# Design review: an antibody Fv against aspartate 1-decarboxylase

The target is aspartate 1-decarboxylase, the enzyme that converts aspartate to beta-alanine.

Target sequence: MLITVLKSKIHNARVTVCNVDYEGSLSLDEELIKQANLRPYEKVLVANVTNGERFETYIIPAPANSREVGLNGAAARSAVVGDRVIVMAFAMKEPDEEVDTTVLIMDEENNIKEVKKLKA

Starting Fv: VH: QVQLVQSGAEVKKPGASVKVSCKASGYISPSDRIHWVRQAPGQGLEWMGYIIPAIGFKKYAQNFQDRVTMTRDTSISTAYMELSRLRSDDTAVYYCARSNYGRGFYGIFFYWGQGTTVTVSS VL: DIVMSQSPSSLSASVGDRVTITCKSSQSLYFEYEDKNLLAWYQQKPGKSPKLLIYWADKRASGVPDRFSGSGSGTDFTLTISSLQPEDFATYYCQQNHSDITFGQGTKLEIK

The predicted pose of the binder on its target:
Amino acid sequence: MLITVLKSKIHNARVTVCNVDYEGSLSLDEELIKQANLRPYEKVLVANVTNGERFETYIIPAPANSREVGLNGAAARSAVVGDRVIVMAFAMKEPDEEVDTTVLIMDEENNIKEVKKLKA
Amino acid sequence: QVQLVQSGAEVKKPGASVKVSCKASGYISPSDRIHWVRQAPGQGLEWMGYIIPAIGFKKYAQNFQDRVTMTRDTSISTAYMELSRLRSDDTAVYYCARSNYGRGFYGIFFYWGQGTTVTVSS
Amino acid sequence: DIVMSQSPSSLSASVGDRVTITCKSSQSLYFEYEDKNLLAWYQQKPGKSPKLLIYWADKRASGVPDRFSGSGSGTDFTLTISSLQPEDFATYYCQQNHSDITFGQGTKLEIK
Repeated sequence: MLITVLKSKIHNARVTVCNVDYEGSLSLDEELIKQANLRPYEKVLVANVTNGERFETYIIPAPANSREVGLNGAAARSAVVGDRVIVMAFAMKEPDEEVDTTVLIMDEENNIKEVKKLKA
Repeated sequence: QVQLVQSGAEVKKPGASVKVSCKASGYISPSDRIHWVRQAPGQGLEWMGYIIPAIGFKKYAQNFQDRVTMTRDTSISTAYMELSRLRSDDTAVYYCARSNYGRGFYGIFFYWGQGTTVTVSS
Repeated sequence: DIVMSQSPSSLSASVGDRVTITCKSSQSLYFEYEDKNLLAWYQQKPGKSPKLLIYWADKRASGVPDRFSGSGSGTDFTLTISSLQPEDFATYYCQQNHSDITFGQGTKLEIK
């Protein structure tokens, strides 16, 4: 039996770009992807804390240290620049399998304030 | 049509501060960044940092981190750069420049202000 | 910071000449996820603001004459002016936007 658990979370990121004309995706600063234990094209759930919207998309890298959190395509209609979001990725595991979970806590300018390492 | 219009020339003494304005006209995306770049007489271009006016995000170049402050007033579409504790080698033309948002476009300067000459002399 | 080195520092050429300016970065500017080299070229005439010529290493900005072209990838880049015109007297800068912005030191082009 497989269960789904949190693998990665970026907490309190601030949307820097909304572009409805691009293909649907979430653009993330490549350093944030690395630090969050994410991969290019990985599926994520995005929860918009500011307006309550939730949606799924995939991530693409933006240049490292750009601090970009960009919503593209249809996802751009679920936010405006300045909104605060939670980005989550999940893994499927056997109940007794151990998954290393990484949580990034962001400051008000998309710098990493804290990194939490957990076991799921 | 996007235009960036900067404040006029300034003459300052060492130790003073200067605040240069950059007023944007025409369409400005909330995602756009306003950068500041300076050029000392006979020298190349030196990036100082940026601000995202819509949300107030800033990044300063390391060499200016402790002396520069970038702000904005969105009600008049104006960005500001303030450089404190001026030295004679801060004598330069100070430019604002706009980069577009999006994948691969940030940091490409399609639009430049006319420049503001700041002279620091005793 | 990514160091940008231009060559030559200055040159003189005649109208009609083909001119080549090179730019070398201390790190690769290739951004694989967009398949672009994050390098731009600017022209600056005396007393004027810089003007964008080329972005993404080889894409000409709107309104820039066809005689200007960019090429290269990774760490080695070239700006070419295929047939020099009198109005091309200027200083040329390369610039990376892969990380915190840095510029080359400039190449001053003088028309004989």

The site combines strands and loops, chiefly target R14 to V17, Y22, P40 and Y41, I60 to E68, V81, and E108 to N110. It offers nonpolar side chains for packing alongside charged groups and accessible backbone. Numbering is sequential along each chain and follows no antibody scheme. All structures and binding changes here are computed predictions, unconfirmed by measurement.

## Trial 1: CDR-H1, H3 and L1

With heavy-chain P30->L and Y106->T and light-chain Y33->F in place, predicted binding falls far below that of the start, which remains the running best. Originally, heavy-chain P30 rests on target V81, heavy-chain Y106 on target P63 and S66, and light-chain Y33 on target P40 and P61. The variant cannot be placed reliably. Losing aromatic packing against target P63 may matter, but the three effects are inseparable.

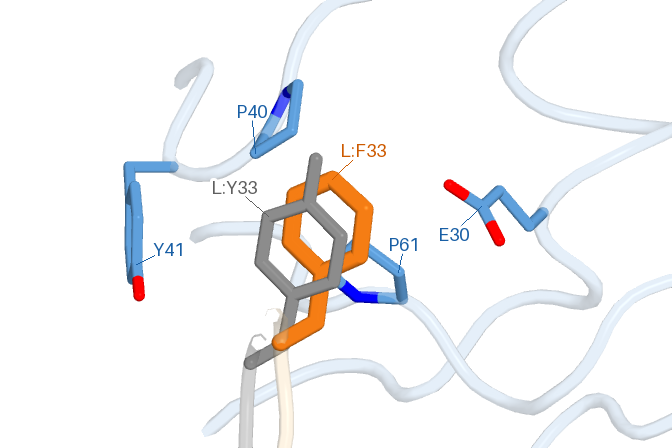
Light-chain Y33->F overlaid on the earlier pose, with the old side chain gray, the new one orange and target E30, P40, Y41 and P61 blue. Dashes in these pictures mark polar contacts in a single prediction; the text goes by what most predictions agree on, which may be fewer bonds.

## Trial 2: CDR-H1

Carrying heavy-chain S31->F, the Fv is predicted to bind far more weakly than the running best. The serine sits against target V17, whereas phenylalanine yields no dependable model of the complex. The ring is probably too large for the space.

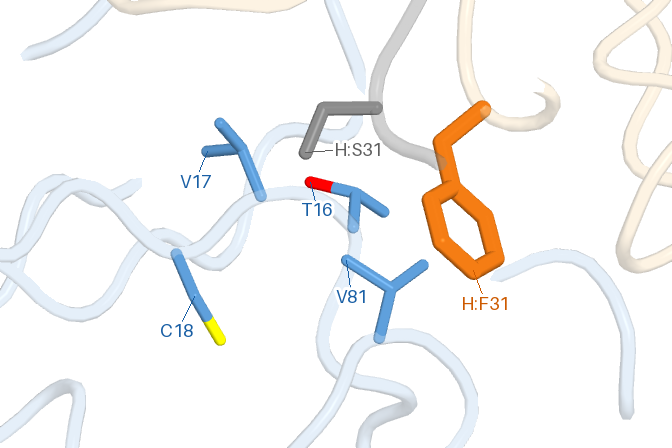
Heavy-chain S31->F beside target T16, V17, C18 and V81.

## Trial 3: CDR-H1

In the event of heavy-chain S31->V, affinity is expected to decrease. Valine meets target V81 instead of V17, and heavy-chain P30 loses its own contact with target V81. Heavy-chain Y106 gains packing and a hydrogen bond with target E68, apparently without compensating. Even modest branching seems to disturb the loop's fit, consistent with the larger penalty for phenylalanine.

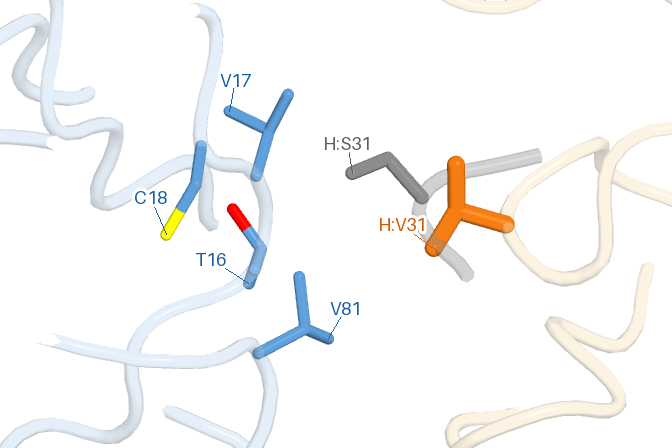
Heavy-chain S31->V beside target T16, V17, C18 and V81.

## Trial 4: CDR-H1 and H3

With heavy-chain S31->V and R103->W in place, modelled binding falls sharply. In the running best, the serine touches target V17 and the arginine lies against target Y22 and I60. The variant has no trustworthy placement. Because the valine alone costs less, tryptophan probably adds harm, perhaps because a rigid ring cannot follow arginine's flexible path.

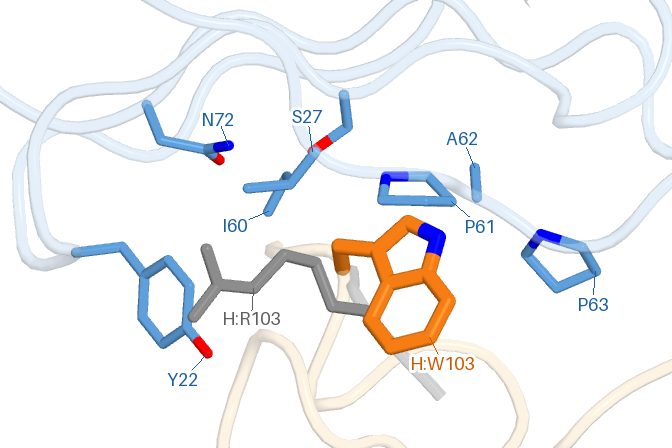
Heavy-chain R103->W near target Y22, S27, I60 and A62.

## Trial 5: CDR-H2 and L3

Carrying heavy-chain F57->V and light-chain S99->D, the Fv is a stronger predicted binder and becomes the running best. Phenylalanine spans target R14, T16 and E108 to N110, while the smaller valine lies against target R67 and E109. Aspartate forms a hydrogen bond with target N65, where serine has no lasting partner.

Nearby, heavy-chain Y50 moves its hydrogen bond from target R67 to the backbone of target S66, and heavy-chain I55 gains contact with target T16. Heavy-chain K58 loses its backbone bond to target R67 but settles against target E109. Either the new polar contact or the reseated CDR-H2 could explain the gain, and both mutations carry forward.

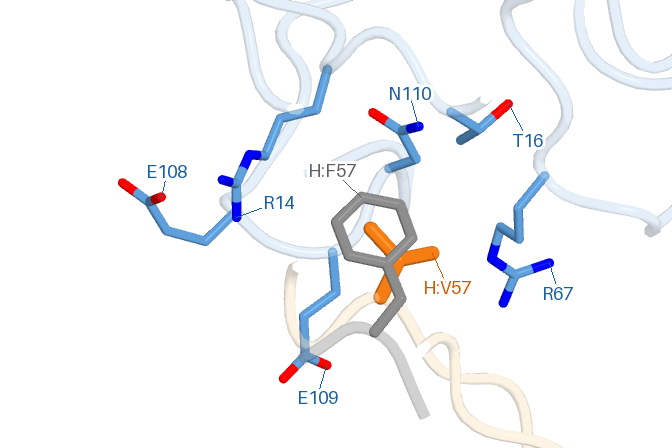
Heavy-chain F57->V among target R14, T16, R67 and E108 to N110.

## Trial 6: CDR-H1, H2 and L1

Given heavy-chain R33->H and I55->E and light-chain Y33->R, affinity is expected to decrease greatly. Beforehand, heavy-chain R33 hydrogen-bonds to the backbone of target S66. Heavy-chain I55 contacts target T16 and V81 and bonds through its backbone to target R14, while light-chain Y33 covers target P40, Y41 and P61. No reliable complex emerges afterwards. Charges plausibly suit these packing positions poorly, and histidine may lack arginine's reach.

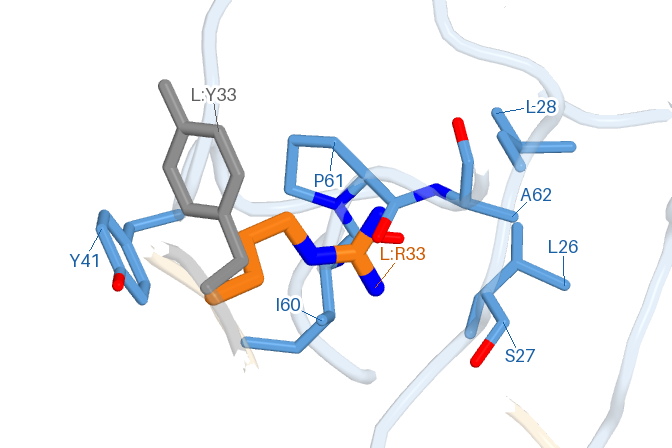
Light-chain Y33->R overlaid on the earlier pose, near target Y41, I60, P61 and A62.

## Trial 7: CDR-H1 and L1

With heavy-chain R33->Q and light-chain Y33->N in place, predicted binding falls steeply. The variant's position is uncertain, so only the old contacts inform us. Glutamine shortens and neutralizes the side chain bonded to target S66, and asparagine removes the ring covering target P40, Y41 and P61. Either loss could be responsible.

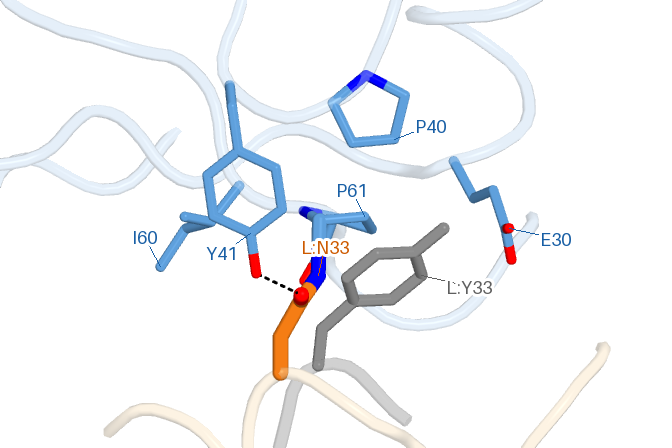
Light-chain Y33->N near target E30, P40, Y41, I60 and P61.

## Trial 8: CDR-H2

Carrying heavy-chain Y50->R, the Fv is modelled as a weaker binder than the running best. Both side chains hydrogen-bond to the backbone of target S66, but heavy-chain K59 stops packing against target N65. Extra positive charge near that lysine may unsettle the region even though the hydrogen bond survives.

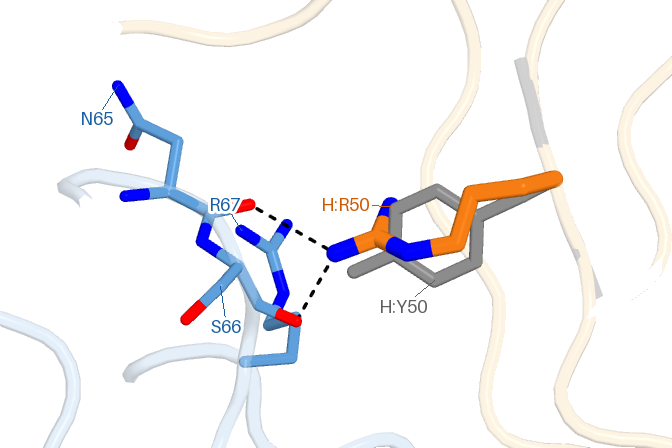
Heavy-chain Y50->R beside target N65, S66 and R67.

## Trial 9: CDR-H2, H3 and L1

In the event of heavy-chain I55->D and R103->V and light-chain F31->M, computed affinity decreases greatly. Aspartate puts a charge where isoleucine meets target T16 and V81. Valine replaces an arginine that lies against target Y22, bonds to it through the backbone, and hydrogen-bonds to target S25. Methionine removes the ring over target P61 to P63. Each could hurt, but the new contacts cannot be modelled with confidence.

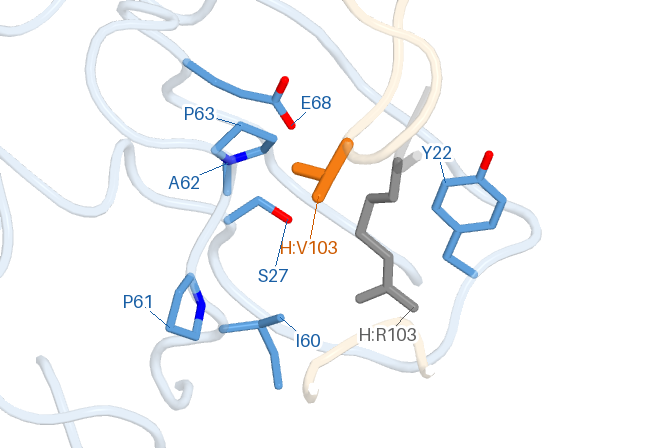
Heavy-chain R103->V overlaid on the earlier pose, near target Y22, S27, I60 and E68.

## Trial 10: CDR-H3

With heavy-chain Y101->G in place, predicted binding rises, and the mutation joins the running best. Tyrosine leans on target V17, whereas glycine only grazes target V17 and E68. Heavy-chain S31 also loses a hydrogen bond to the backbone of target T16. These contacts do not explain the gain. Glycine may let CDR-H3 adopt a less strained shape.

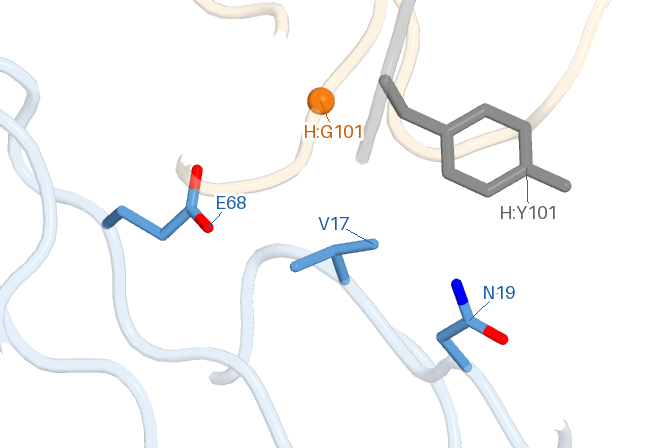
Heavy-chain Y101->G near target V17, N19 and E68.

## Trial 11: CDR-H1 and L3

Carrying heavy-chain I34->A and light-chain H98->Y, the Fv is predicted to bind about as well as the running best, and neither mutation is kept. Heavy-chain position 34 has no persistent target contact in either form. Light-chain position 98 only brushes target P63 and A64 with either ring.

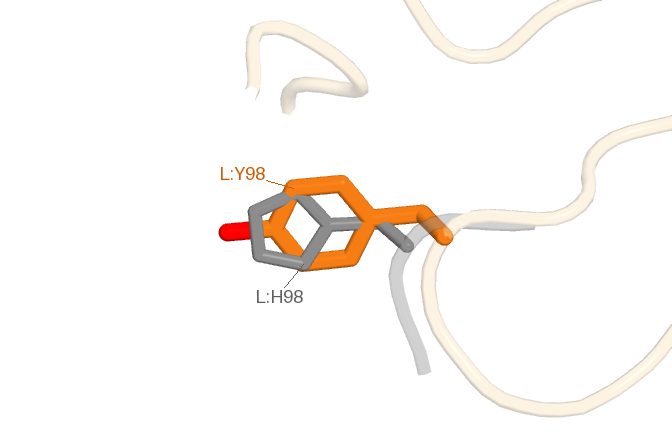
Light-chain H98->Y, with no target residue close enough to draw.

## Trial 12: CDR-L3

Given light-chain H98->Y alone, affinity is expected to stay put, and the running best stands. Contact with target P63 and A64 remains marginal. This suggests that the previous pair consists of two nearly neutral mutations, with no hidden trade-off between them.

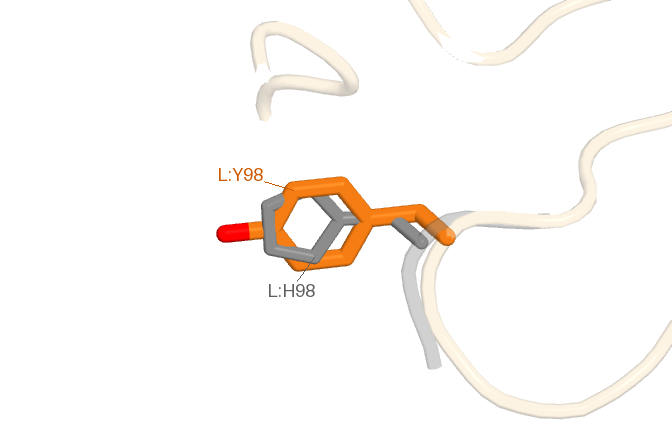
Light-chain H98->Y, with no target residue within drawing range.

## Trial 13: CDR-H2 and L3

With heavy-chain V57->L and light-chain N97->H and D99->L in place, modelled binding rises, and all three enter the running best. Heavy-chain position 57 shifts from target R67 and E109 to target E109 and N110. Light-chain position 99 trades its hydrogen bond with target N65 for packing against target A64 and N65. Light-chain position 97 skims target P63 before and after.

Heavy-chain K58 exchanges packing on target E109 for a hydrogen bond from its own backbone. Heavy-chain K59 exchanges packing on target N65 for a bond to that residue's backbone, and heavy-chain I55 leaves target T16. The leucines plausibly fit these surfaces better, but no mutation is tested alone.

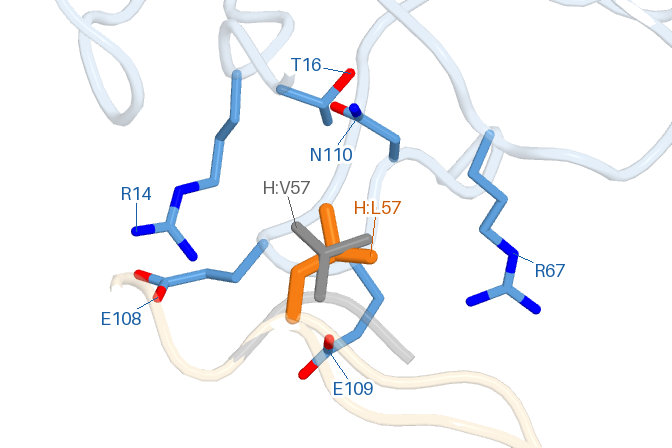
Heavy-chain V57->L among target R14, T16, R67 and E108 to N110.

## Trial 14: CDR-H2

Carrying heavy-chain G56->F, the Fv shows about the same predicted binding as the running best, so glycine stays. Both residues make only glancing contact with target E109. The ring probably points away from the interface.

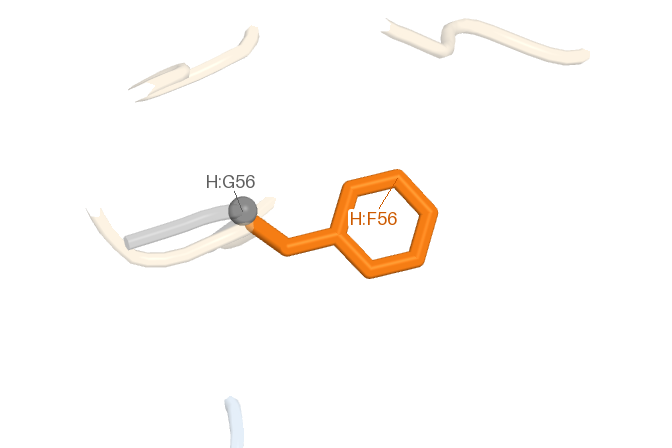
Heavy-chain G56->F, with no target residue near enough to show.

## Trial 15: CDR-H1 and L3

In the event of heavy-chain P30->D and light-chain D100->N, computed affinity stays roughly level, and neither is kept. Aspartate preserves proline's contact with target V81, and light-chain position 100 remains at the fringe of target A64 and N65. Heavy-chain K59 loses its bond to the backbone of target N65 without evident net cost.

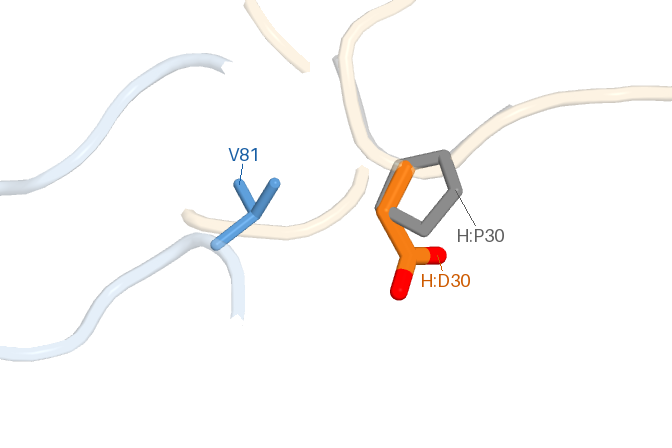
Heavy-chain P30->D beside target V81.

## Trial 16: CDR-H2 and H3

With heavy-chain K58->N and G102->I in place, predicted binding falls, leaving the running best unchanged. Asparagine retains lysine's backbone hydrogen bonds to target R67 and E109 but loses the salt bridge with the latter. Isoleucine gains packing against target V17 and Y22 but gives up glycine's backbone bond to target E68. Heavy-chain K59 returns from bonding to packing at target N65. The lost polar contacts may outweigh the added packing, though neither mutation is isolated.

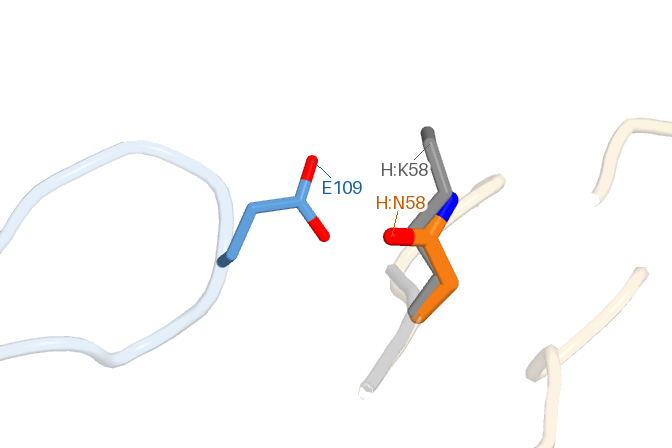
Heavy-chain K58->N beside target E109.

## The overall best

The design from trial 13 ranks highest, with a confidently modelled interface and far stronger predicted binding than the start. Its net mutations are heavy-chain F57->L and Y101->G and light-chain N97->H and S99->L.

Final Fv: VH: QVQLVQSGAEVKKPGASVKVSCKASGYISPSDRIHWVRQAPGQGLEWMGYIIPAIGLKKYAQNFQDRVTMTRDTSISTAYMELSRLRSDDTAVYYCARSNGGRGFYGIFFYWGQGTTVTVSS VL: DIVMSQSPSSLSASVGDRVTITCKSSQSLYFEYEDKNLLAWYQQKPGKSPKLLIYWADKRASGVPDRFSGSGSGTDFTLTISSLQPEDFATYYCQQHHLDITFGQGTKLEIK

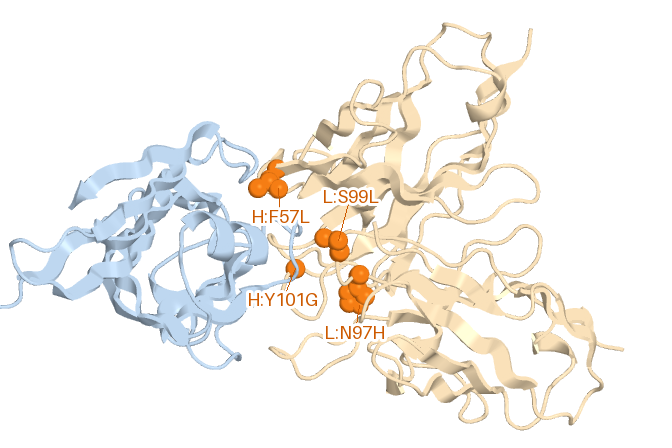
The final complex, with the target pale blue, the binder pale orange and side chains that differ from the start as orange spheres.

## What this target wants

The predictions favor aromatic rings over the target's prolines: light-chain F31 on target P61 to P63, light-chain Y33 on target P40, Y41 and P61, and heavy-chain Y106 on target P63. The evidence comes from contacts and combined mutations, so their individual weights are uncertain.

Around target N65 to E68 and E109, they favor hydrogen bonds and well-placed positive charges. Heavy-chain R33 and Y50 bond to the backbone of target S66, and heavy-chain R33 and K58 form salt bridges with target E68 and E109, respectively. Heavy-chain G102 and R103 offer their backbones to target E68, while the long arginine side chain reaches target Y22, S27, I60 and A62.

Elsewhere, they favor small residues at heavy-chain positions 31 and 101, and aliphatic packing from heavy-chain I55 and L57 and light-chain L99. Heavy-chain positions 34 and 56 and light-chain positions 98 and 100 appear indifferent to the substitutions tried. The predictions argue against bulk at heavy-chain position 31 and arginine at heavy-chain position 50, and less certainly against acids at heavy-chain position 55 or replacing heavy-chain R103.